Engineer: The target is a DUF6916 domain-containing protein from Pseudomonas: MTIESLLPLVGSCFVSQTSHGSMPLYLYSVEALDRRGLPEHFAAPLSLIFSGSTQQMMSQDNYLLEHAEIGSLKLFLVPVVAPGTAPRDSAHYYQALLS

The starting nanobody, numbered sequentially along its chain, is: QVQLVESGGGLVQAGGSLRLSCAASGSISSIDAAGWYRQAPGKQRELVATIARYGITNYADSVKGRFTISRDNAKNTVYLQMNSLKPEDTAVYYCRHWYVDSGTPKAYWGQGTQVTVSS

Computed backbone of the complex, before any changes:
């Protein structure tokens, strides 16, 4: 996955599969992390932030996500503080890191 | 099974405004997320704006402050209000809808509407 392939998908829906049912997540942002110290030919790590319903909290875990364009992927999601630009009390937020 | 119909494109002078609409037809329960994309001749299709659940919107830097995305869930319709148009905004504008069909995520493209901004 590259940042160029993910940026057009900001705002799109990823369906998280959990033991208690399907939960939609929305890609809030994609950011390339600092690659200082990495060889030039390695891609920079990516930080993906997802938003989800306030009706349920997803614990830190590995999740199987489905997306209409990407297909299936397994991501380790970590609950995080809402981004400063986010609407107040609108969603719960989660981070995944890709390398 | 789902068809997206864009409207509202056309020719406008620089500094003018247009409002694009994208209505979904077919059997859907609701739109989970939607977006507008544009493609100028000889360029790659680029994201313009998205709207997701929870009041979350995103905009390309080139349109922030000038364009506003909105939605009407009762009509399964998404809008793009385009103000202070520039010749650089000339492109075919495409809408895209995402929705969940019985737990399965789906996405559809519209057919596009031409926006031409004359200097």
């Amino acid at each position: 996955m590259t940042i160029e392939s993910l940026l057009p998908l900001v705002g799109s829906c990823f369906v998280s599969q959990t033991s208690h049912g399907s939960m939609p997540l929305y890609l809030y942002s994609v950011e390339a992390l600092d690659r200082r110290g990495l060889p030039e030919h390695f891609a920079a790590p990516l930080s993906l932030i997802f938003s989800g319903s306030t009706q349920q909290m997803m614990s830190q875990d590995n999740y199987l996500l489905e997306h209409a364009e990407i297909g299936s992927l397994k991501l380790f999601l970590v609950p995080v503080v809402a981004p400063g630009t986010a609407p107040r009390d609108s969603a719960h937020y989660y981070q995944a890191l890709l390398s | 099974q789902v068809q997206l119909v864009e409207s509202g494109g056309g020719l406008v002078q620089a500094g003018g405004s247009l409002r694009l609409s994208c209505a979904a037809s077919g059997s859907i329960s609701s739109i989970d997320a939607a977006g507008w994309y544009r493609q100028a001749p000889g360029k790659q299709r680029e994201l313009v704006a998205t709207i997701a659940r929870y009041g979350i919107t995103n905009y390309a830097d080139s349109v922030k402050g000038r364009f506003t995305i909105s939605r009407d869930n009762a009509k399964n319709t998404v809008y793009l209000q385009m103000n202070s148009l520039k010749p650089e905004d000339t492109a075919v504008y495409y809408c895209r809808h995402w929705y969940v069909d019985s737990g399965t995520p789906k996405a559809y493209w519209g057919q596009g509407t031409q926006v031409t901004v004359s200097s």

Analyst: All structures and binding effects here are computed predictions, with nothing measured.

Engineer: What do the binder substitutions p.Asp32Gln and p.Pro105Tyr together do to binding?

Analyst: Predicted binding weakens. The binder adopts another pose: its residue 32 leaves target Tyr26, residue 105 leaves target Val15, Glu66 and His67, and both settle against target Pro8. Neither substitution can be blamed alone.

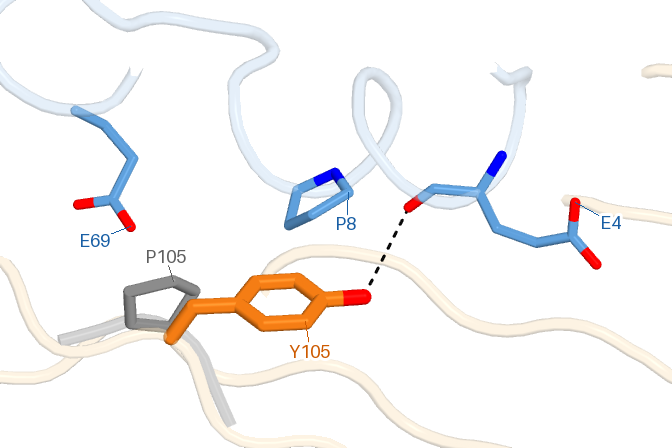
Binder p.Pro105Tyr near target Pro8, with the old binder overlaid on the new pose (old side chain gray, new orange, target blue). The close-ups each come from a single predicted structure, whose polar contacts are dashed; only those that persist from model to model count as bonds in the text.

Engineer: Briefly, how does p.Arg53Asn in CDR2 change binding?

Analyst: It boosts predicted binding and becomes the running best. Asparagine keeps arginine's hydrogen bond and packing with target Tyr26. Binder Tyr54 gains a backbone hydrogen bond to target Ser90, and binder Ile56 reaches target Pro87 and Tyr93, so the shorter side chain may let the loop settle closer.

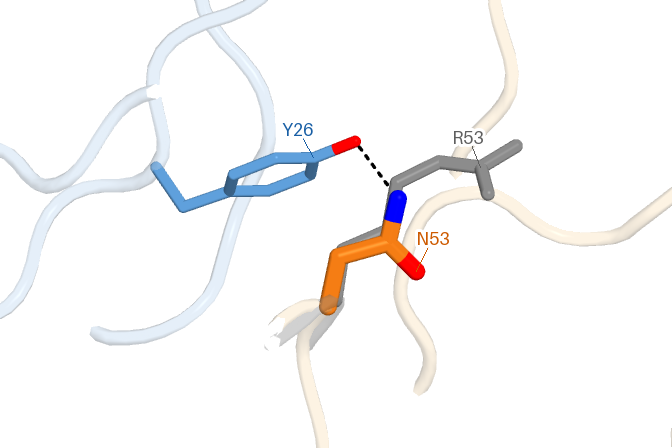
Binder p.Arg53Asn beside target Tyr26.

Engineer: Tighter or looser after p.Asn53Leu?

Analyst: Much looser, in the prediction. Leucine touches target Tyr26 but cannot hydrogen-bond through its side chain, and binder Tyr54 loses target Ser51 and Ser90. A polar residue seems better suited here.

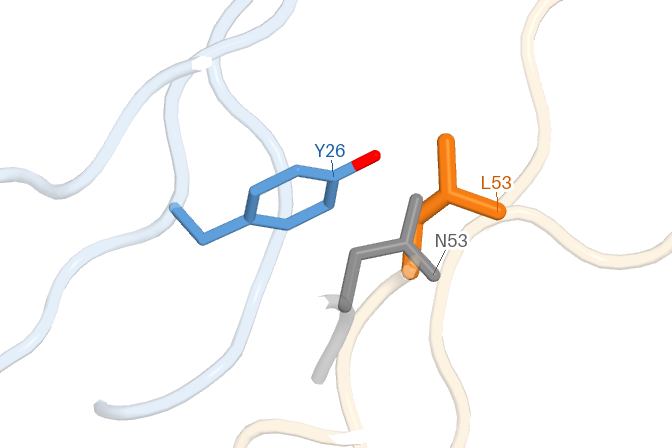
Binder p.Asn53Leu beside target Tyr26.

Engineer: True or false: p.Asn53Ile with p.Trp98Tyr weakens binding.

Analyst: True, predicted binding is far weaker. Isoleucine also forfeits the hydrogen bond to target Tyr26. In CDR3, the smaller ring keeps target Ser12 and His67 but loses Leu9 and Ala68. Either substitution could be responsible.

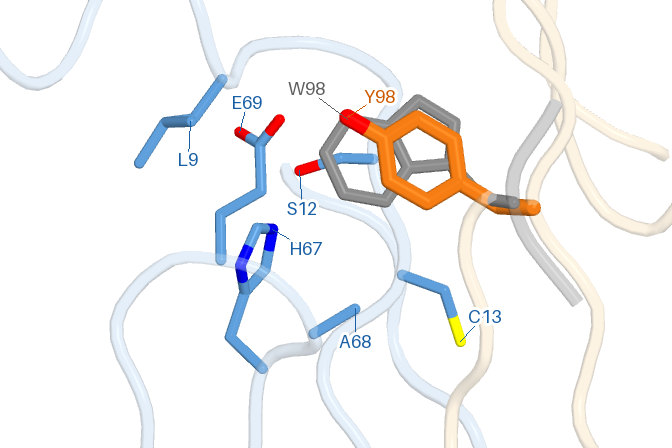
Binder p.Trp98Tyr among target Leu9, Ser12, His67 and Ala68.

Engineer: What consequence do p.Asp32Phe and p.Ile56Tyr have?

Analyst: Modelled binding becomes much weaker. Binder Phe32 spreads over target Cys13 and Pro24 through Tyr26, without aspartate's hydrogen bond. Binder Tyr56 trades target Tyr93 for Tyr26 and Ala86. The pose shifts and binder Asn53 leaves target Tyr26, perhaps crowded out by the added rings.

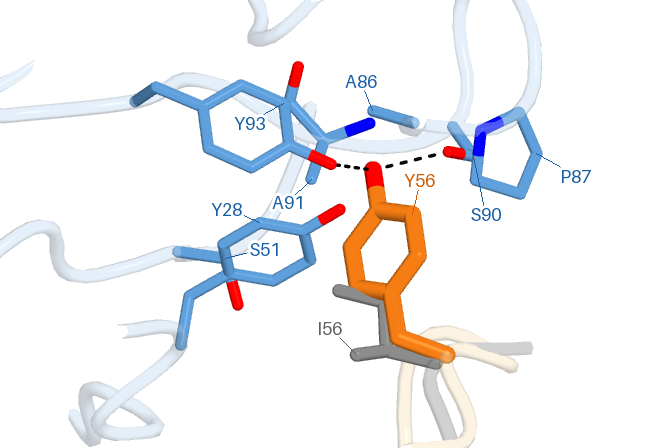
Binder p.Ile56Tyr near target Tyr28, Ala86, Pro87 and Tyr93.

Engineer: How does p.Arg96His in the framework change binding?

Analyst: It sharply erodes predicted binding. Arginine forms a salt bridge with target Glu69, which the shorter, mostly neutral histidine probably cannot replace. The variant has no reliable placement on the target.

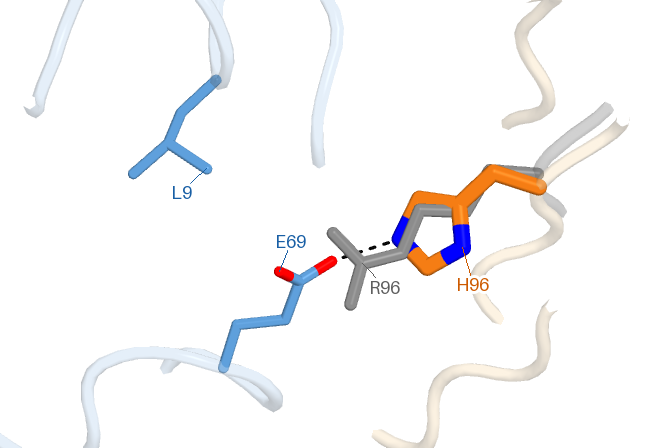
Binder p.Arg96His near target Leu9 and Glu69.

Engineer: Tighter or looser with p.Tyr54Ile?

Analyst: Tighter, as modelled, so it joins Asn53 in the running best. Isoleucine keeps target Tyr26 and Ser51 through Ser53, giving up Ser90, Ala91 and tyrosine's hydrogen bonds. Binder Asp32 gains target Cys13, and binder Asn58 bonds to target Tyr28's backbone. A compact side chain may fit better here. Binder Asn53 loses its hydrogen bond to target Tyr26, so that bond appears dispensable.

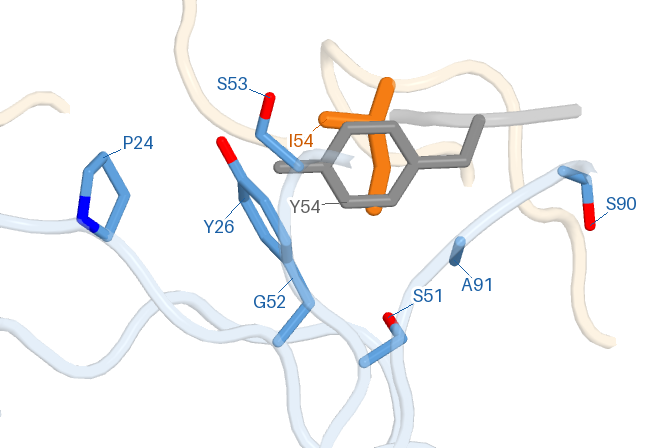
Binder p.Tyr54Ile among target Tyr26, Ser51 to Ser53, Ser90 and Ala91.

Engineer: True or false: p.Arg96Leu makes a weaker binder.

Analyst: True, far weaker by prediction, and no dependable pose emerges. Leucine has no charge to pair with target Glu69, again suggesting that the salt bridge anchors the complex.

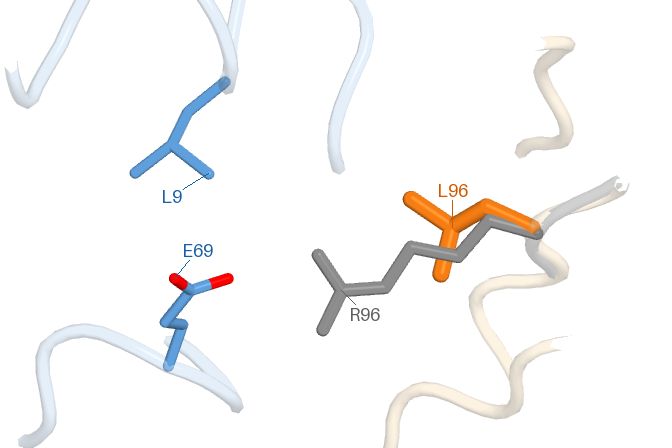
Binder p.Arg96Leu overlaid on the earlier pose, near target Leu9 and Glu69.

Engineer: What does p.Ala52Pro do to binding?

Analyst: Predicted binding is about unchanged, so alanine stays. Proline keeps target Tyr26 and adds Gly11. Binder Ala33 and Leu47 gain target Ser12 and Pro8 respectively, while binder Asn58 loses its bond to target Tyr28. The gains and losses may cancel.

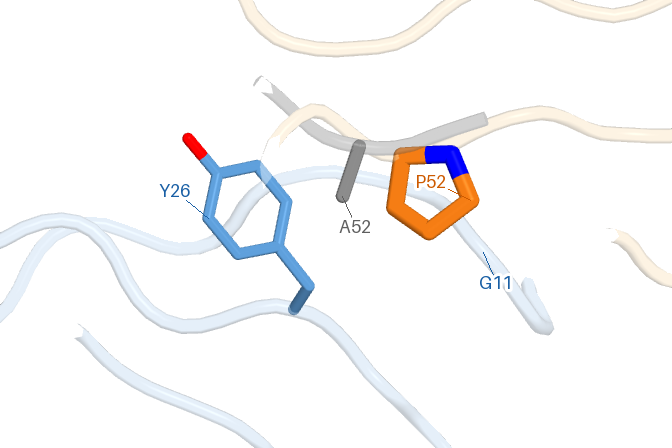
Binder p.Ala52Pro beside target Gly11 and Tyr26.

Engineer: How does p.Pro105Thr in CDR3 affect binding?

Analyst: It leaves predicted binding much as is, and is not kept. Threonine retains target Val15, exchanges Glu66 and His67 for Cys13 and Phe14, and hydrogen-bonds to Ala68's backbone. This target patch seems to accept either small residue.

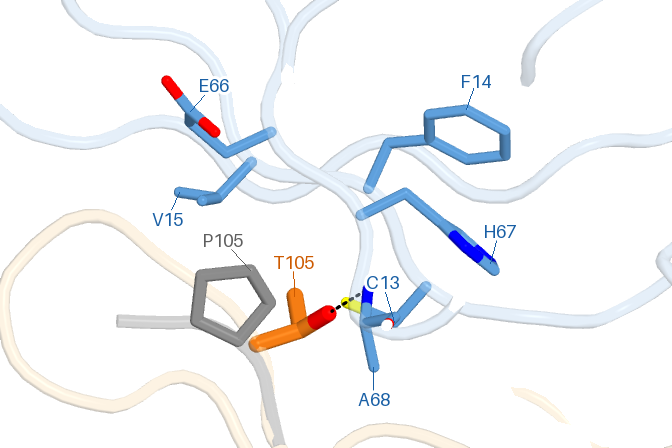
Binder p.Pro105Thr between target Cys13 to Val15 and Glu66 to Ala68.

Engineer: Tighter or looser after p.Ile56Leu?

Analyst: Much looser, in the model. Leucine stays against target Tyr28 and swaps Ala91 for Pro87 and Tyr93. These contacts don't explain so large a drop, though isoleucine's branching near the backbone might help shape CDR2.

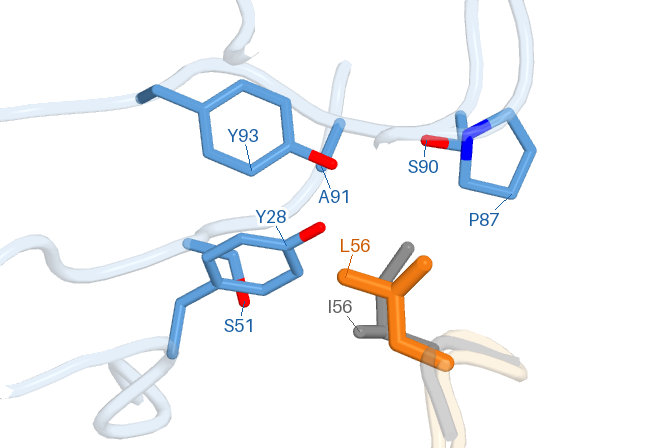
Binder p.Ile56Leu near target Tyr28, Pro87, Ala91 and Tyr93.

Engineer: True or false: p.Gly103Glu with p.Ala107Leu weakens binding.

Analyst: True, predicted binding falls steeply, leaving the pose uncertain. Beforehand, binder Gly103 hydrogen-bonds through its backbone to target Gln17, and binder Ala107 just grazes target Ala68. Added bulk, charge or lost glycine flexibility could disturb CDR3, but this trial cannot separate them.

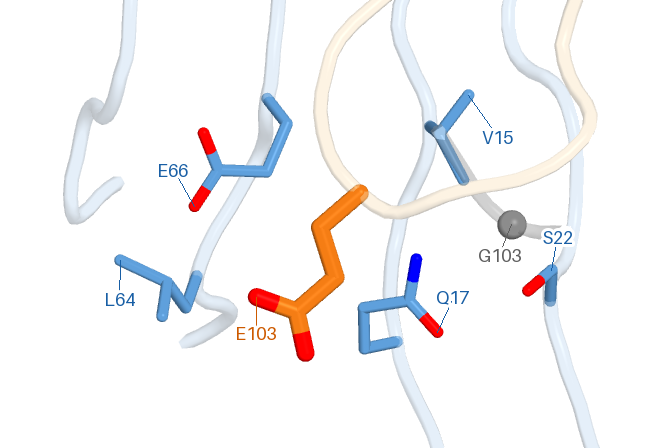
Binder p.Gly103Glu overlaid on the earlier pose, near target Val15, Gln17 and Glu66.

Engineer: What consequence does p.Ile54Phe have?

Analyst: Computed binding becomes weaker. The ring reaches target Ser90 and Ala91, as tyrosine does, while binder Ile56 loses target Ala91. Both aromatics trail isoleucine despite their reach, suggesting that shape matters more than coverage here.

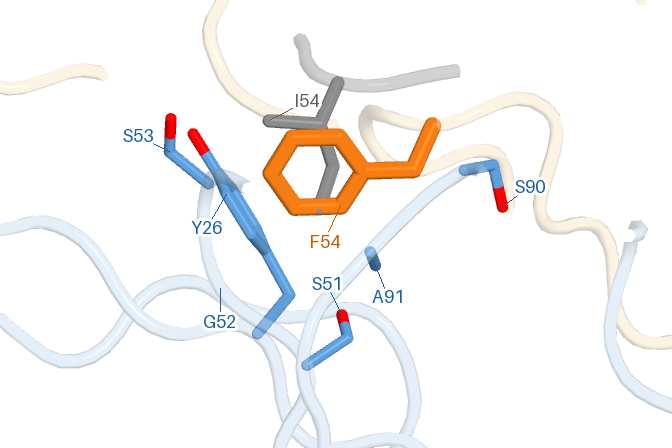
Binder p.Ile54Phe among target Tyr26, Ser51 to Ser53, Ser90 and Ala91.

Engineer: How do p.Asp32Asn and p.Lys106Phe change binding?

Analyst: They greatly erode predicted binding. Binder Asp32 normally touches target Cys13 and makes a backbone hydrogen bond to target Tyr26, while binder Lys106 brushes target Ala68. The pose shifts, and neither replacement holds a lasting contact. Each removes a charge, and either could matter.

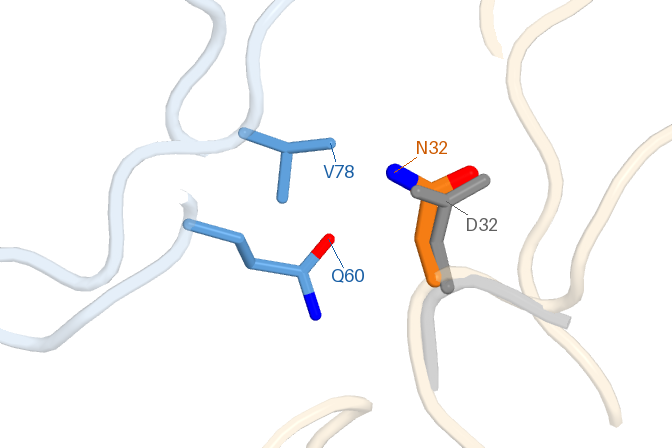
Binder p.Asp32Asn with target Gln60 and Val78, the old binder overlaid on the new pose.

Engineer: Tighter or looser when p.Asp32Asn comes with p.Pro105Gln?

Analyst: Far looser, by prediction. The variant cannot be placed with confidence, so the fate of proline's contacts with target Val15 and Glu66 through Ala68 is unclear. Binder Asn32 is suspect in both pairings, but neither isolates it.

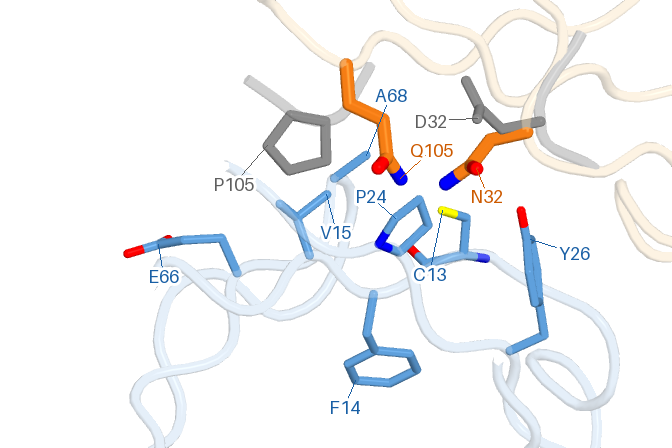
Binder p.Pro105Gln and p.Asp32Asn overlaid on the earlier pose, near target Cys13, Val15, Tyr26 and Glu66.

Engineer: True or false: p.Ala52Pro with p.Asn58Tyr weakens binding.

Analyst: False, predicted binding strengthens, and both enter the running best. Proline rests on target Tyr26, as alanine does. Tyrosine keeps target Val10 but drops asparagine's bond to target Tyr28's backbone. Since proline alone is neutral, tyrosine probably supplies the gain, by itself or with proline, perhaps by covering the nonpolar valine better.

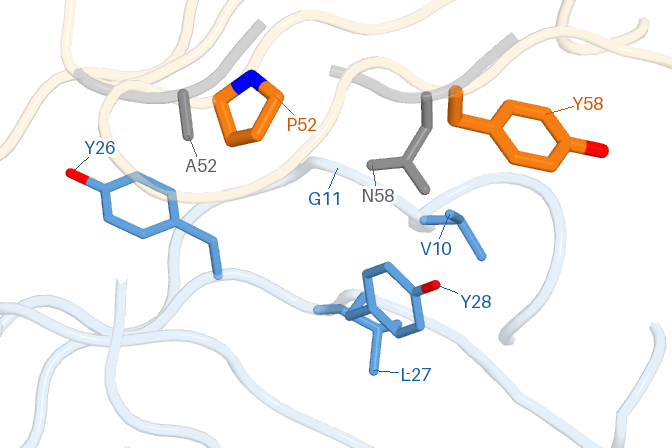
Binder p.Asn58Tyr and p.Ala52Pro near target Val10, Gly11, Tyr26 and Tyr28.

Engineer: What do p.Ile54His and p.Pro105Tyr do to binding?

Analyst: Predicted binding becomes much weaker, with no trustworthy pose. Histidine puts a polar ring where isoleucine meets target Tyr26, Gly52, Ser53 and Ala91. Tyrosine may be too large for proline's place against target Val15, Glu66 and His67. Their separate effects are unknown.

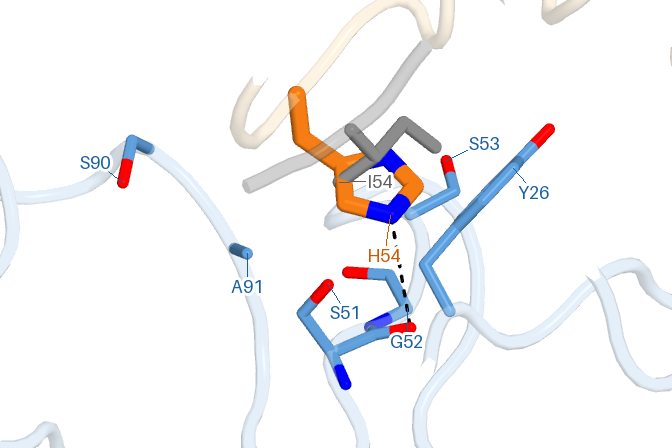
Binder p.Ile54His among target Tyr26, Ser51 to Ser53 and Ala91.

Engineer: Briefly, how do p.Asn53Pro and p.Ile54Phe affect binding?

Analyst: They severely erode modelled binding. Both residues still touch target Tyr26, but position 54 loses target Ala91 and its backbone bond to target Ser51. Binder Asp32 loses target Cys13 and its hydrogen bond to target Tyr26. Phenylalanine alone is unfavorable in an earlier trial, and proline may add strain.

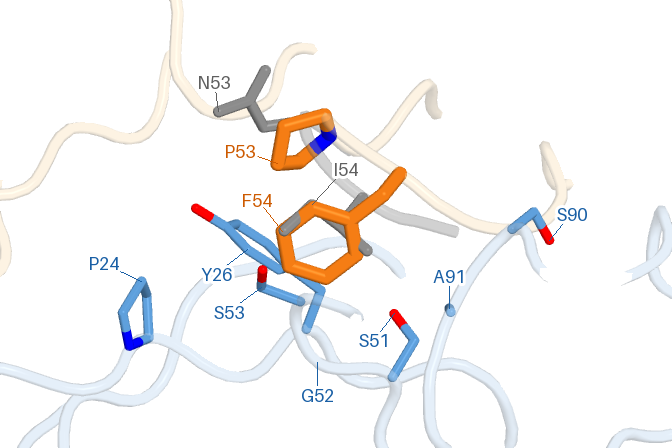
Binder p.Ile54Phe and p.Asn53Pro near target Tyr26, Ser51 to Ser53 and Ala91.

Engineer: Tighter or looser after p.Arg96Asp?

Analyst: Much looser, as predicted. The salt bridge to target Glu69 disappears, and aspartate, possibly repelled by the like charge, finds no stable partner. Binder Trp98 gains target His67 through Glu69, apparently without compensating.

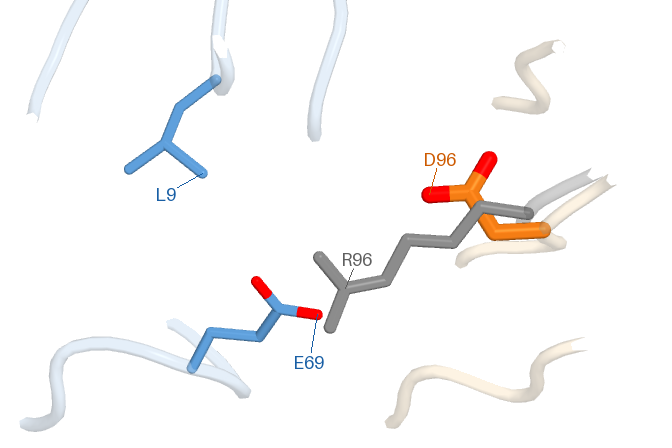
Binder p.Arg96Asp near target Leu9 and Glu69.

Engineer: Which design is best overall?

Analyst: The one carrying p.Ala52Pro, p.Arg53Asn, p.Tyr54Ile and p.Asn58Tyr, all in CDR2. It is predicted to bind far better than the start, with a confidently modelled interface: QVQLVESGGGLVQAGGSLRLSCAASGSISSIDAAGWYRQAPGKQRELVATIPNIGITYYADSVKGRFTISRDNAKNTVYLQMNSLKPEDTAVYYCRHWYVDSGTPKAYWGQGTQVTVSS

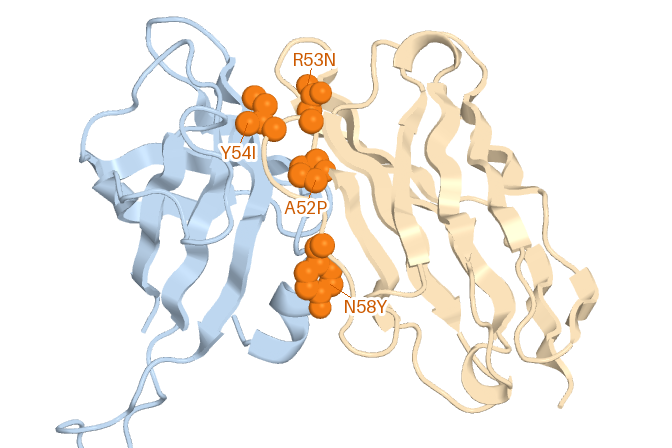
The whole final complex, with the target pale blue, the binder pale orange and side chains differing from the start as orange spheres.

Engineer: What does this target want from a binder?

Analyst: The predictions favor a long, positive side chain facing target Glu69, supplied by binder Arg96. Around target Tyr26, they favor small alanine or proline at binder position 52, short polar asparagine at 53 and compact, nonpolar isoleucine at 54. They also favor binder Ile56 against target Tyr28 and, alongside Pro52, binder Tyr58 against target Val10.

Binder Asp32, Trp98 and Gly103 look worth keeping, though they change only in paired substitutions. Binder position 105, over target Val15, accepts proline or threonine. The predictions argue against histidine, leucine or aspartate at binder position 96, nonpolar residues at 53, aromatic rings at 54, and even the conservative change to leucine at 56.